Designing a nanobody against a TusA family sulfurtransferase

A histidine on a helix, with an arginine beside it and a stretch of leucines nearby, marks the binding site on this sulfurtransferase TusA family protein from Thermoprotei. The binder is a 123-residue nanobody (VHH). All structures and binding effects described here come from prediction, and none has been measured.

Target sequence: MSSEKKRFTIDLEKEAVTCGGVVAAILTNLKRVKPGEELYVKAGEDQIKELNEILDLLNRHEIIKIITKYSDREYILMRLK

Starting nanobody: QVQLVESGGGLVQAGGSLRLSCTASGRTSSIKLIAWFRQAPGKERDRVSAIILLGGFTWYHDSVKGRFTISRDNAKNTVYLQMNSLKPEDTAVYYCAADTGDGPPTVDGYDYWGQGTQVTVSS

Folding the sequences together gives this model.
């Protein structure tokens, strides 16, 4: 049986409202993503600052790594830990 | 600025338990992440566990998964490390460290450190 890399998707304009903010939305989804799996994140223009802050924290502590940056609002991440 | 003080270390028999505390004071609202590190004599310092304070995301080193639990008491500005099923190889000085983002750029990302608390596990 061949395995494919899983890629979770977060639409922050929708999920930040439900989860109580950008940080909460990202961390809630990250709990479901296993090490080695990828996470696609798309944010609204007004969420860029909060997104950058949480991605920086996660990246410098090696919880995630940025695989692809399409723009300031659109990333593919990989969970590392 | 932030100050961190560890407590709860001591001597314990193998198989026993200890709970370490890391109490923060000062500008505690700036703290984004607290981690526990340990360093045994002649060894490099290892990150044991971490918690992102907003949202409660936790991480554990493989050697302690299932035995150690990191948690937070918001009312007391305290992060705990509950250590169960202790082994002699857990013997080390345990440090808590905080990432606030206020310090100079560093590779490790931690800008405040406690003084450490000794944990000794006898066989």

Residues are numbered sequentially along each chain, not by an antibody scheme. In the starting model, the nanobody's CDR2 lies across the target's Val23, Leu27, Leu30, Lys31, Leu57 and Ile63, reaching Arg79 and Lys81. CDR1, CDR3 and framework Arg47 gather around the helix bearing the target's Leu57, Arg60 and His61. Every substitution is in the nanobody, and each design is compared with its parent, the best design up to that point.

1. What does Leu54Tyr + Gly56Asp do in CDR2? Result: predicted affinity increases. Leu54 rests against the target's Val23, and the larger tyrosine keeps that contact while also reaching the target's Leu57. Gly56 has no steady partner, whereas Asp56 forms a salt bridge and a backbone hydrogen bond with the target's Lys31. Extra nonpolar contact and a complementary charge are both plausible contributors, but their effects cannot be separated here. This design becomes the parent.

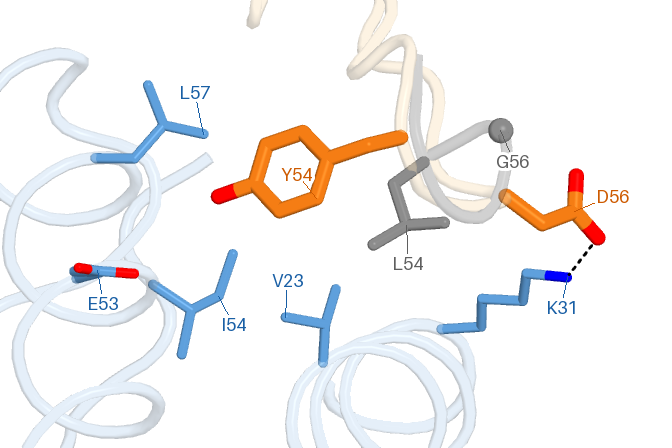
Leu54Tyr + Gly56Asp near the target's Val23, Lys31 and Leu57, with old side chains in gray, new ones in orange and target residues in blue. These views use one predicted model apiece and draw its polar contacts as dashes; the text counts only contacts that most of the models share.

2. How does Asp99Glu + Tyr110Leu in CDR3 compare? Result: predicted binding is weaker. Asp99 forms a salt bridge with the target's Arg60, and both Asp99 and Tyr110 lie against its His61 and hydrogen-bond to it. The longer Glu99 keeps the salt bridge but shifts from His61 to the target's Leu57, while Leu110 touches the histidine with no polar group to offer. Both hydrogen bonds disappear, as does the one from the nanobody's Arg47 to the His61 backbone. A few contacts form elsewhere, but apparently do not compensate. The parent is kept.

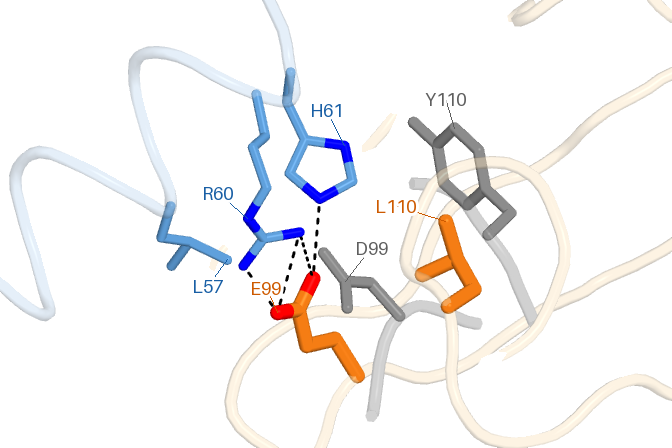
Asp99Glu + Tyr110Leu beside the target's Leu57, Arg60 and His61.

3. What follows from Gly55Leu + Asp108Gln, in CDR2 and CDR3? Result: predicted affinity falls sharply. In the parent, Gly55 only grazes the target's Leu27, and Asp108 sits at the fringe of its Arg60 and His61. The variant cannot be placed reliably on the target, so its contacts are unknown. Glycine allows backbone shapes that leucine resists, and glutamine removes a negative charge near an arginine; either could matter. Neither substitution is carried forward.

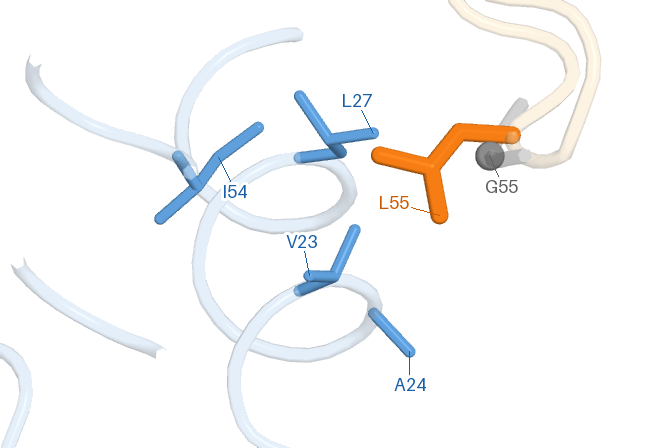
Gly55Leu, laid onto the parent's pose, near the target's Val23, Ala24 and Leu27.

4. What is the effect of Ile52Met + Gly55Leu in CDR2? Result: this design is expected to be a much weaker binder. The parent's Ile52 nestles against the target's Leu27 and Leu57, and no dependable binding arrangement emerges for the variant. Methionine is still hydrophobic, but it is longer and more flexible than isoleucine and may fit less snugly. Gly55Leu, shared with design 3, is also a suspect, although it is not tested alone. The parent stays.

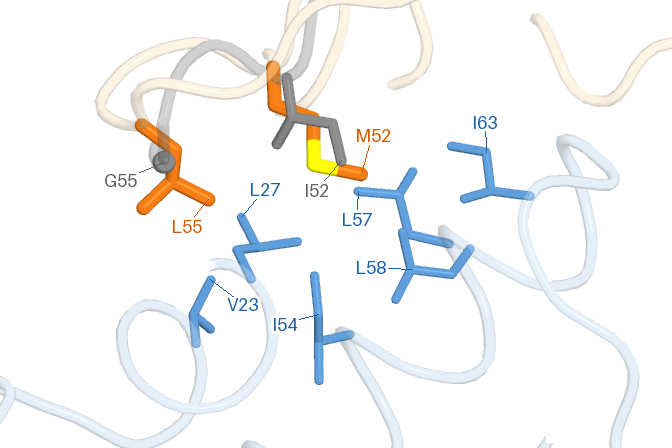
Ile52Met + Gly55Leu among the target's Val23, Leu27, Leu57 and Ile63.

5. How does Leu33Asn + Asp108Ile, in CDR1 and CDR3, fare? Result: the pair is predicted to be strongly deleterious. Leu33 gives the target's His61 a nonpolar surface to lie against, and asparagine is shorter and polar. Isoleucine at 108 meanwhile removes a charge from the edge of the site. With no trustworthy model of the complex, the loss cannot be assigned to either substitution, and both are dropped.

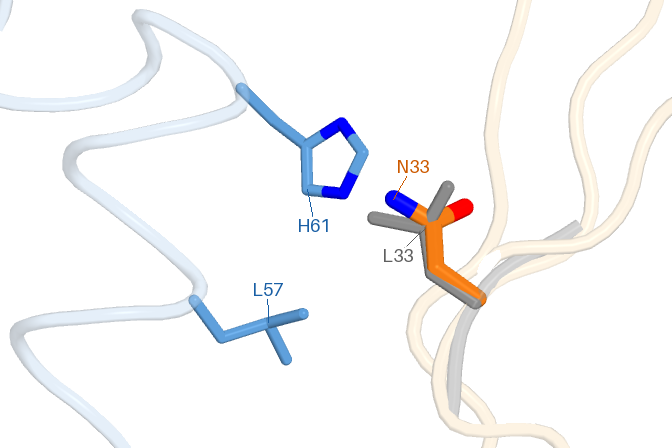
Leu33Asn, laid onto the parent's pose, next to the target's Leu57 and His61.

6. What happens with Asp56Gly + Phe57Asn in CDR2? Result: predicted affinity decreases steeply. The parent's Asp56 pairs with the target's Lys31, while Phe57 spreads over its Leu27, Leu30, Lys31 and Ile63. The variant has no well-defined position on the target. Because the starting design binds in the model with Gly56, replacing the broad aromatic ring with a small amide is the likelier cause, though this pair does not isolate it. The parent is unchanged.

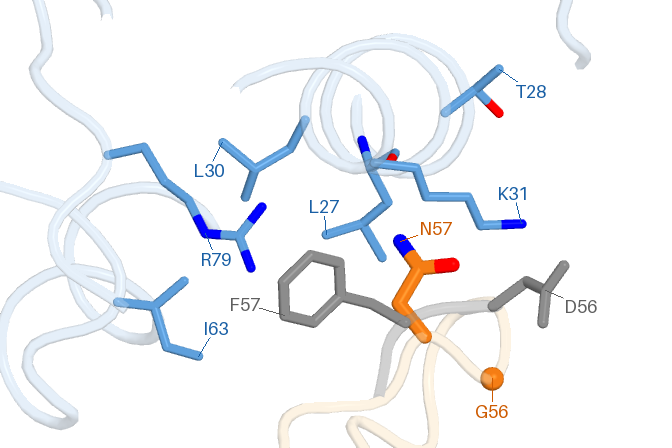
Asp56Gly + Phe57Asn, laid onto the parent's pose, by the target's Leu27, Leu30, Lys31 and Ile63.

7. What does Tyr54Arg in CDR2 do on its own? Result: it is predicted to be about neutral. Arg54 keeps the contact with the target's Val23, presumably through the hydrocarbon part of its side chain, and gives up the one with the target's Leu57. That so different a residue changes so little suggests a partly exposed position that does not need a ring. With no gain, the parent retains Tyr54.

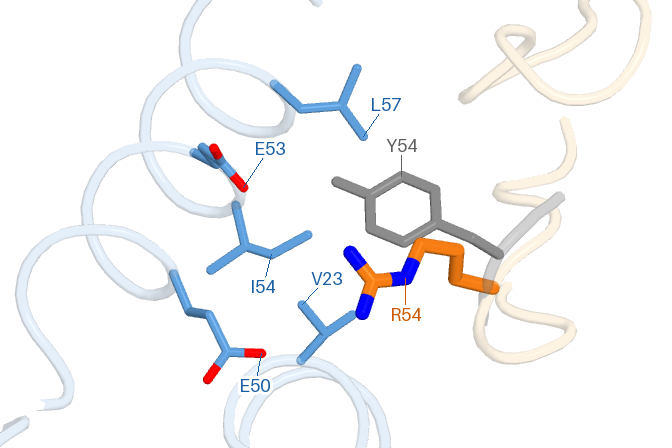
Tyr54Arg near the target's Val23, Glu50, Glu53 and Leu57.

8. How does Tyr54Ile + Tyr110Ile, in CDR2 and CDR3, compare? Result: predicted binding is stronger. Ile54 touches the target's Val23 but not its Leu57. Ile110 loses the tyrosine's hydrogen bond to the target's His61 and only skims that residue, while the nanobody's Arg47 trades its hydrogen bond with the His61 backbone for one with the side chain. An unfavorable approach between the nanobody's Lys32 and the target's Arg60 also disappears, but it does so in design 7 without benefit. The contacts do not clearly explain the gain, and neither substitution can take sole credit. This design is the new parent.

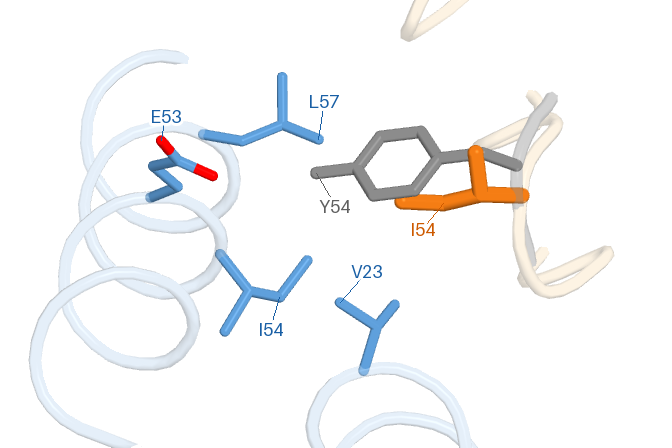
Tyr54Ile beside the target's Val23, Glu53 and Leu57.

9. What is the effect of Gly55Ser in CDR2? Result: predicted affinity falls. Gly55 brushes the target's Leu27 and Lys31, whereas serine brushes only Leu27. The nanobody's Lys32 also comes close to the like-charged Arg60 of the target again. These differences are small, so the cost may lie in the shape of the loop. A preference for glycine would also fit both designs containing Gly55Leu. Gly55 is retained.

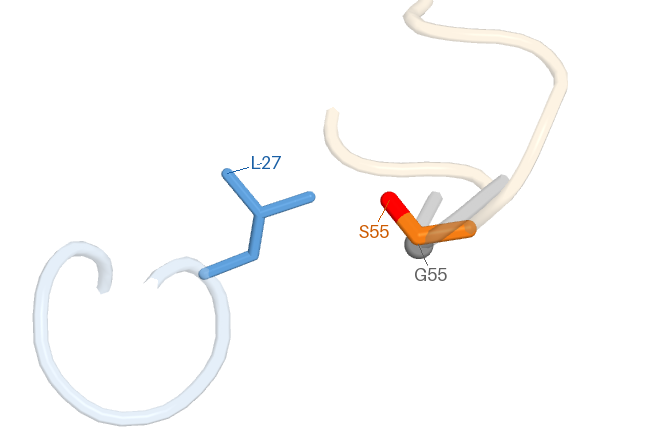
Gly55Ser next to the target's Leu27.

10. What follows from Phe57Pro in CDR2? Result: the design is expected to be a far weaker binder. In this parent, Phe57 contacts the target's Leu27, Leu30, Lys31, Ile63 and Arg79, and the proline variant yields no credible complex. Proline has too little reach to cover that surface, and it constrains the backbone as well, so lost coverage and a distorted loop could both contribute. The substitution is discarded.

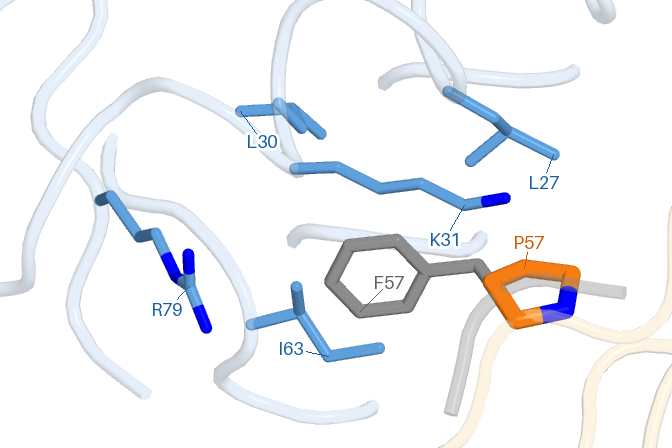
Phe57Pro facing the target's Leu27, Leu30, Lys31, Ile63 and Arg79.

11. How does Asp99Tyr in CDR3 fare? Result: predicted affinity drops greatly. The compact carboxylate of Asp99 serves the target's Arg60 and His61 at once. Tyrosine can form hydrogen bonds, but it has no charge for the salt bridge and needs much more room. The variant's placement is too uncertain to show which difference matters more. Asp99 stays.

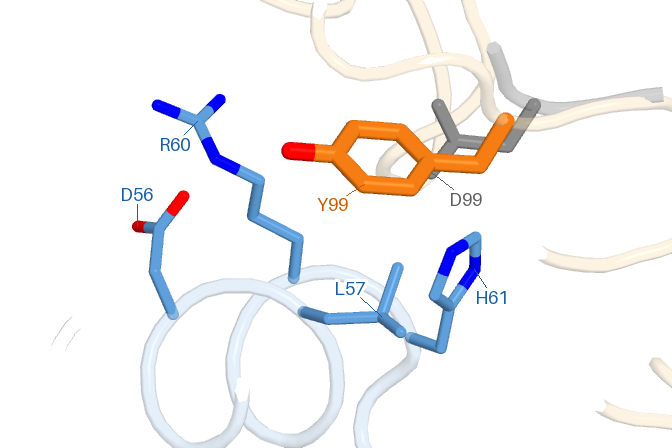
Asp99Tyr near the target's Asp56, Leu57, Arg60 and His61.

12. What happens with Leu33Arg in CDR1? Result: it is predicted to be highly deleterious. Leu33 sits against the target's His61, and the model finds no reliable way to bind with arginine in its place. A long, charged side chain probably fits this nonpolar contact poorly, and it would bring positive charge toward the helix that carries the target's Arg60. The parent keeps Leu33.

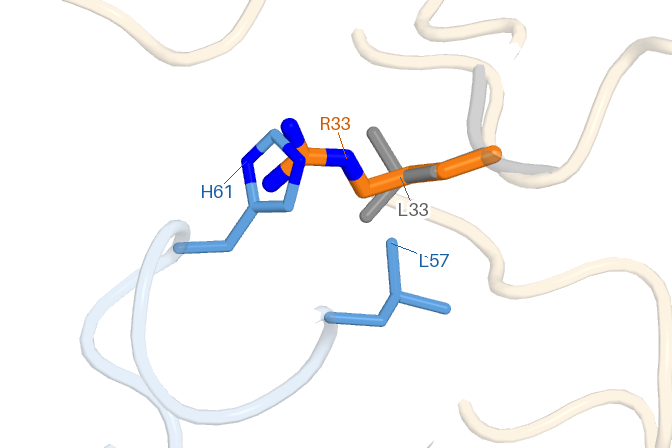
Leu33Arg, laid onto the parent's pose, beside the target's Leu57 and His61.

13. What does Phe57Trp do in CDR2? Result: predicted affinity rises. Trp57 meets the same target residues as phenylalanine: Leu27, Leu30, Lys31, Ile63 and Arg79. Its larger ring system probably covers them more fully, including the hydrocarbon stems of the lysine and arginine. Nearby, the nanobody's Ile54 moves from the target's Val23 to its Leu57, and the nanobody's Asp56 regains its salt bridge and backbone hydrogen bond with Lys31. This single substitution accounts for the gain, and the design becomes the parent.

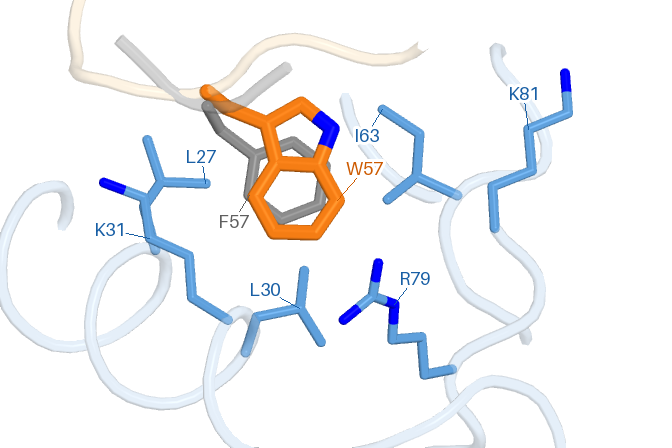
Phe57Trp with the target's Leu27, Leu30, Lys31, Ile63, Arg79 and Lys81.

14. What is the effect of Asp99Glu alone in CDR3? Result: predicted binding is much weaker. Glutamate keeps the charge and adds just one methylene group, yet the variant has no convincing position on the target. In design 2, on a different parent, Glu99 reaches the target's Arg60 but loses His61. Together these results suggest that aspartate's length is what lets it engage both residues. The parent is kept.

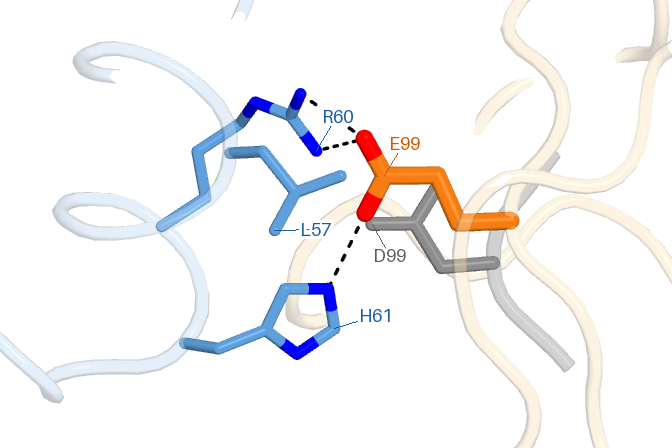
Asp99Glu beside the target's Leu57, Arg60 and His61.

15. How does Ile52Arg + Gly109Val, in CDR2 and CDR3, compare? Result: predicted affinity decreases markedly. Ile52 lies against the target's Leu27 and Leu57, a hydrophobic setting that should be costly for a charge. Gly109 passes lightly by the target's Arg60 and His61, where a branched side chain could crowd or reshape the loop. No reliable complex is available to distinguish these explanations, and neither substitution is kept.

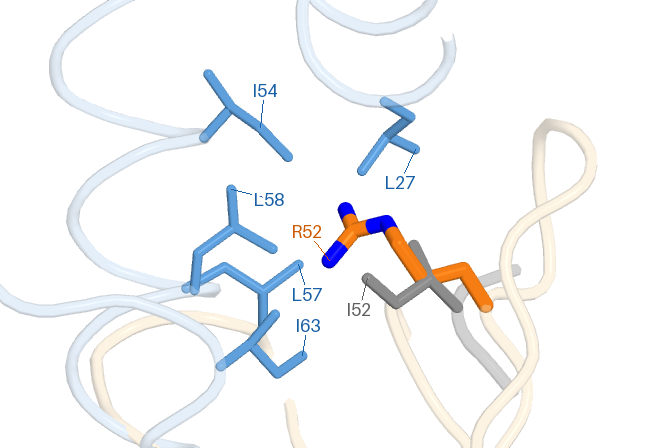
Ile52Arg, laid onto the parent's pose, among the target's Leu27, Leu57, Leu58 and Ile63.

16. What follows from Trp57Ile in CDR2? Result: this design is expected to be a much weaker binder. The tryptophan spans the target's surface from Leu27 to Arg79, and the isoleucine variant cannot be positioned with any certainty. Since isoleucine is strongly hydrophobic, nonpolar character alone appears insufficient. A broad, flat ring is the feature it lacks, as do asparagine and proline. Trp57 remains.

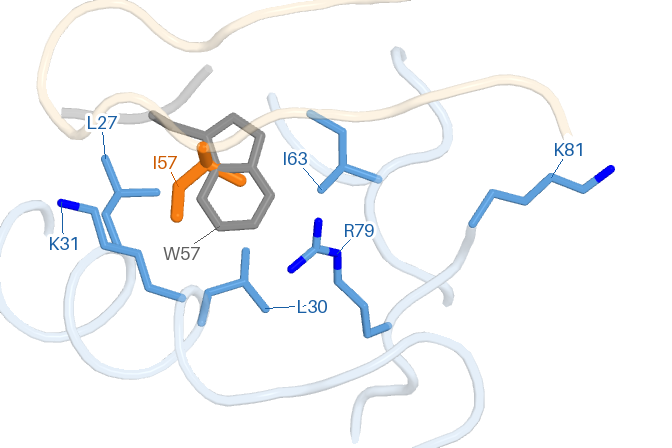
Trp57Ile facing the target's Leu27, Leu30, Lys31, Ile63 and Arg79.

17. What happens with Leu33Val in CDR1? Result: predicted affinity falls a long way. Val33 still touches the target's His61 and adds a contact with its Leu57. In CDR2, however, Ile54 loses the target's Leu57, and Asp56 loses both links to its Lys31. The shorter side chain may change how the whole nanobody sits, although these contacts only partly explain so large a loss. The parent stands.

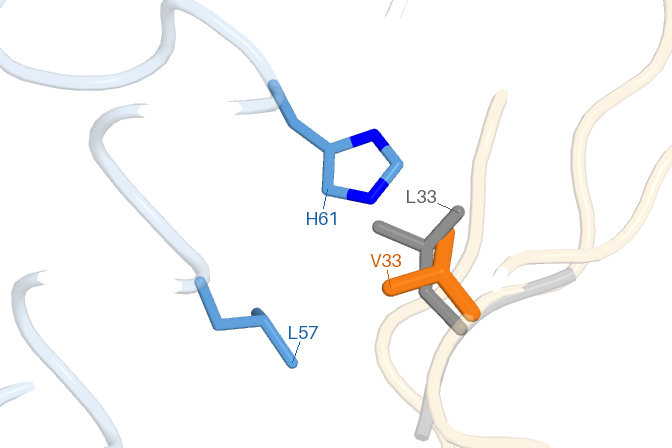
Leu33Val next to the target's Leu57 and His61.

Design 13 is the best overall. It differs from the start by Leu54Ile + Gly56Asp + Phe57Trp + Tyr110Ile, has a confidently modelled interface, and is expected to be a much stronger binder.

Final nanobody: QVQLVESGGGLVQAGGSLRLSCTASGRTSSIKLIAWFRQAPGKERDRVSAIILIGDWTWYHDSVKGRFTISRDNAKNTVYLQMNSLKPEDTAVYYCAADTGDGPPTVDGIDYWGQGTQVTVSS

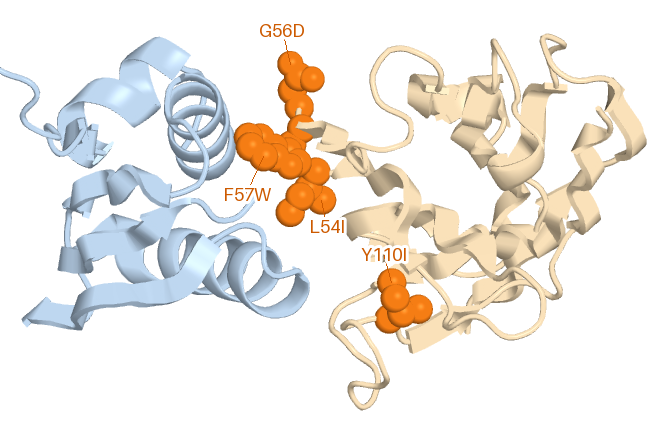
The final complex, with the target in pale blue, the nanobody in pale orange and side chains that differ from the start as orange spheres.

What does this target want from a binder? The predictions favor a large aromatic at nanobody position 57, tryptophan over phenylalanine, to cover the target's Leu27, Leu30, Lys31, Ile63 and Arg79. At the target's Arg60 and His61, they favor the short carboxylate of nanobody Asp99, with Leu33 resting against the histidine and Arg47 hydrogen-bonding to it.

In CDR2, the predictions also favor keeping Gly55. Hydrophobic Ile52 suits the target's Leu27 and Leu57, and Asp56 complements its Lys31, though neither position is varied alone. Nanobody position 54 is more permissive, and position 110 can do without tyrosine's hydrogen bond.

The changes to avoid, according to the predictions, are a smaller nonaromatic residue at nanobody position 57, a longer or bulkier one at 99, a shorter or charged one at 33, and a side chain at 55. Even Asp99Glu and Leu33Val bring large predicted losses, so size and shape appear to matter here as much as chemical class.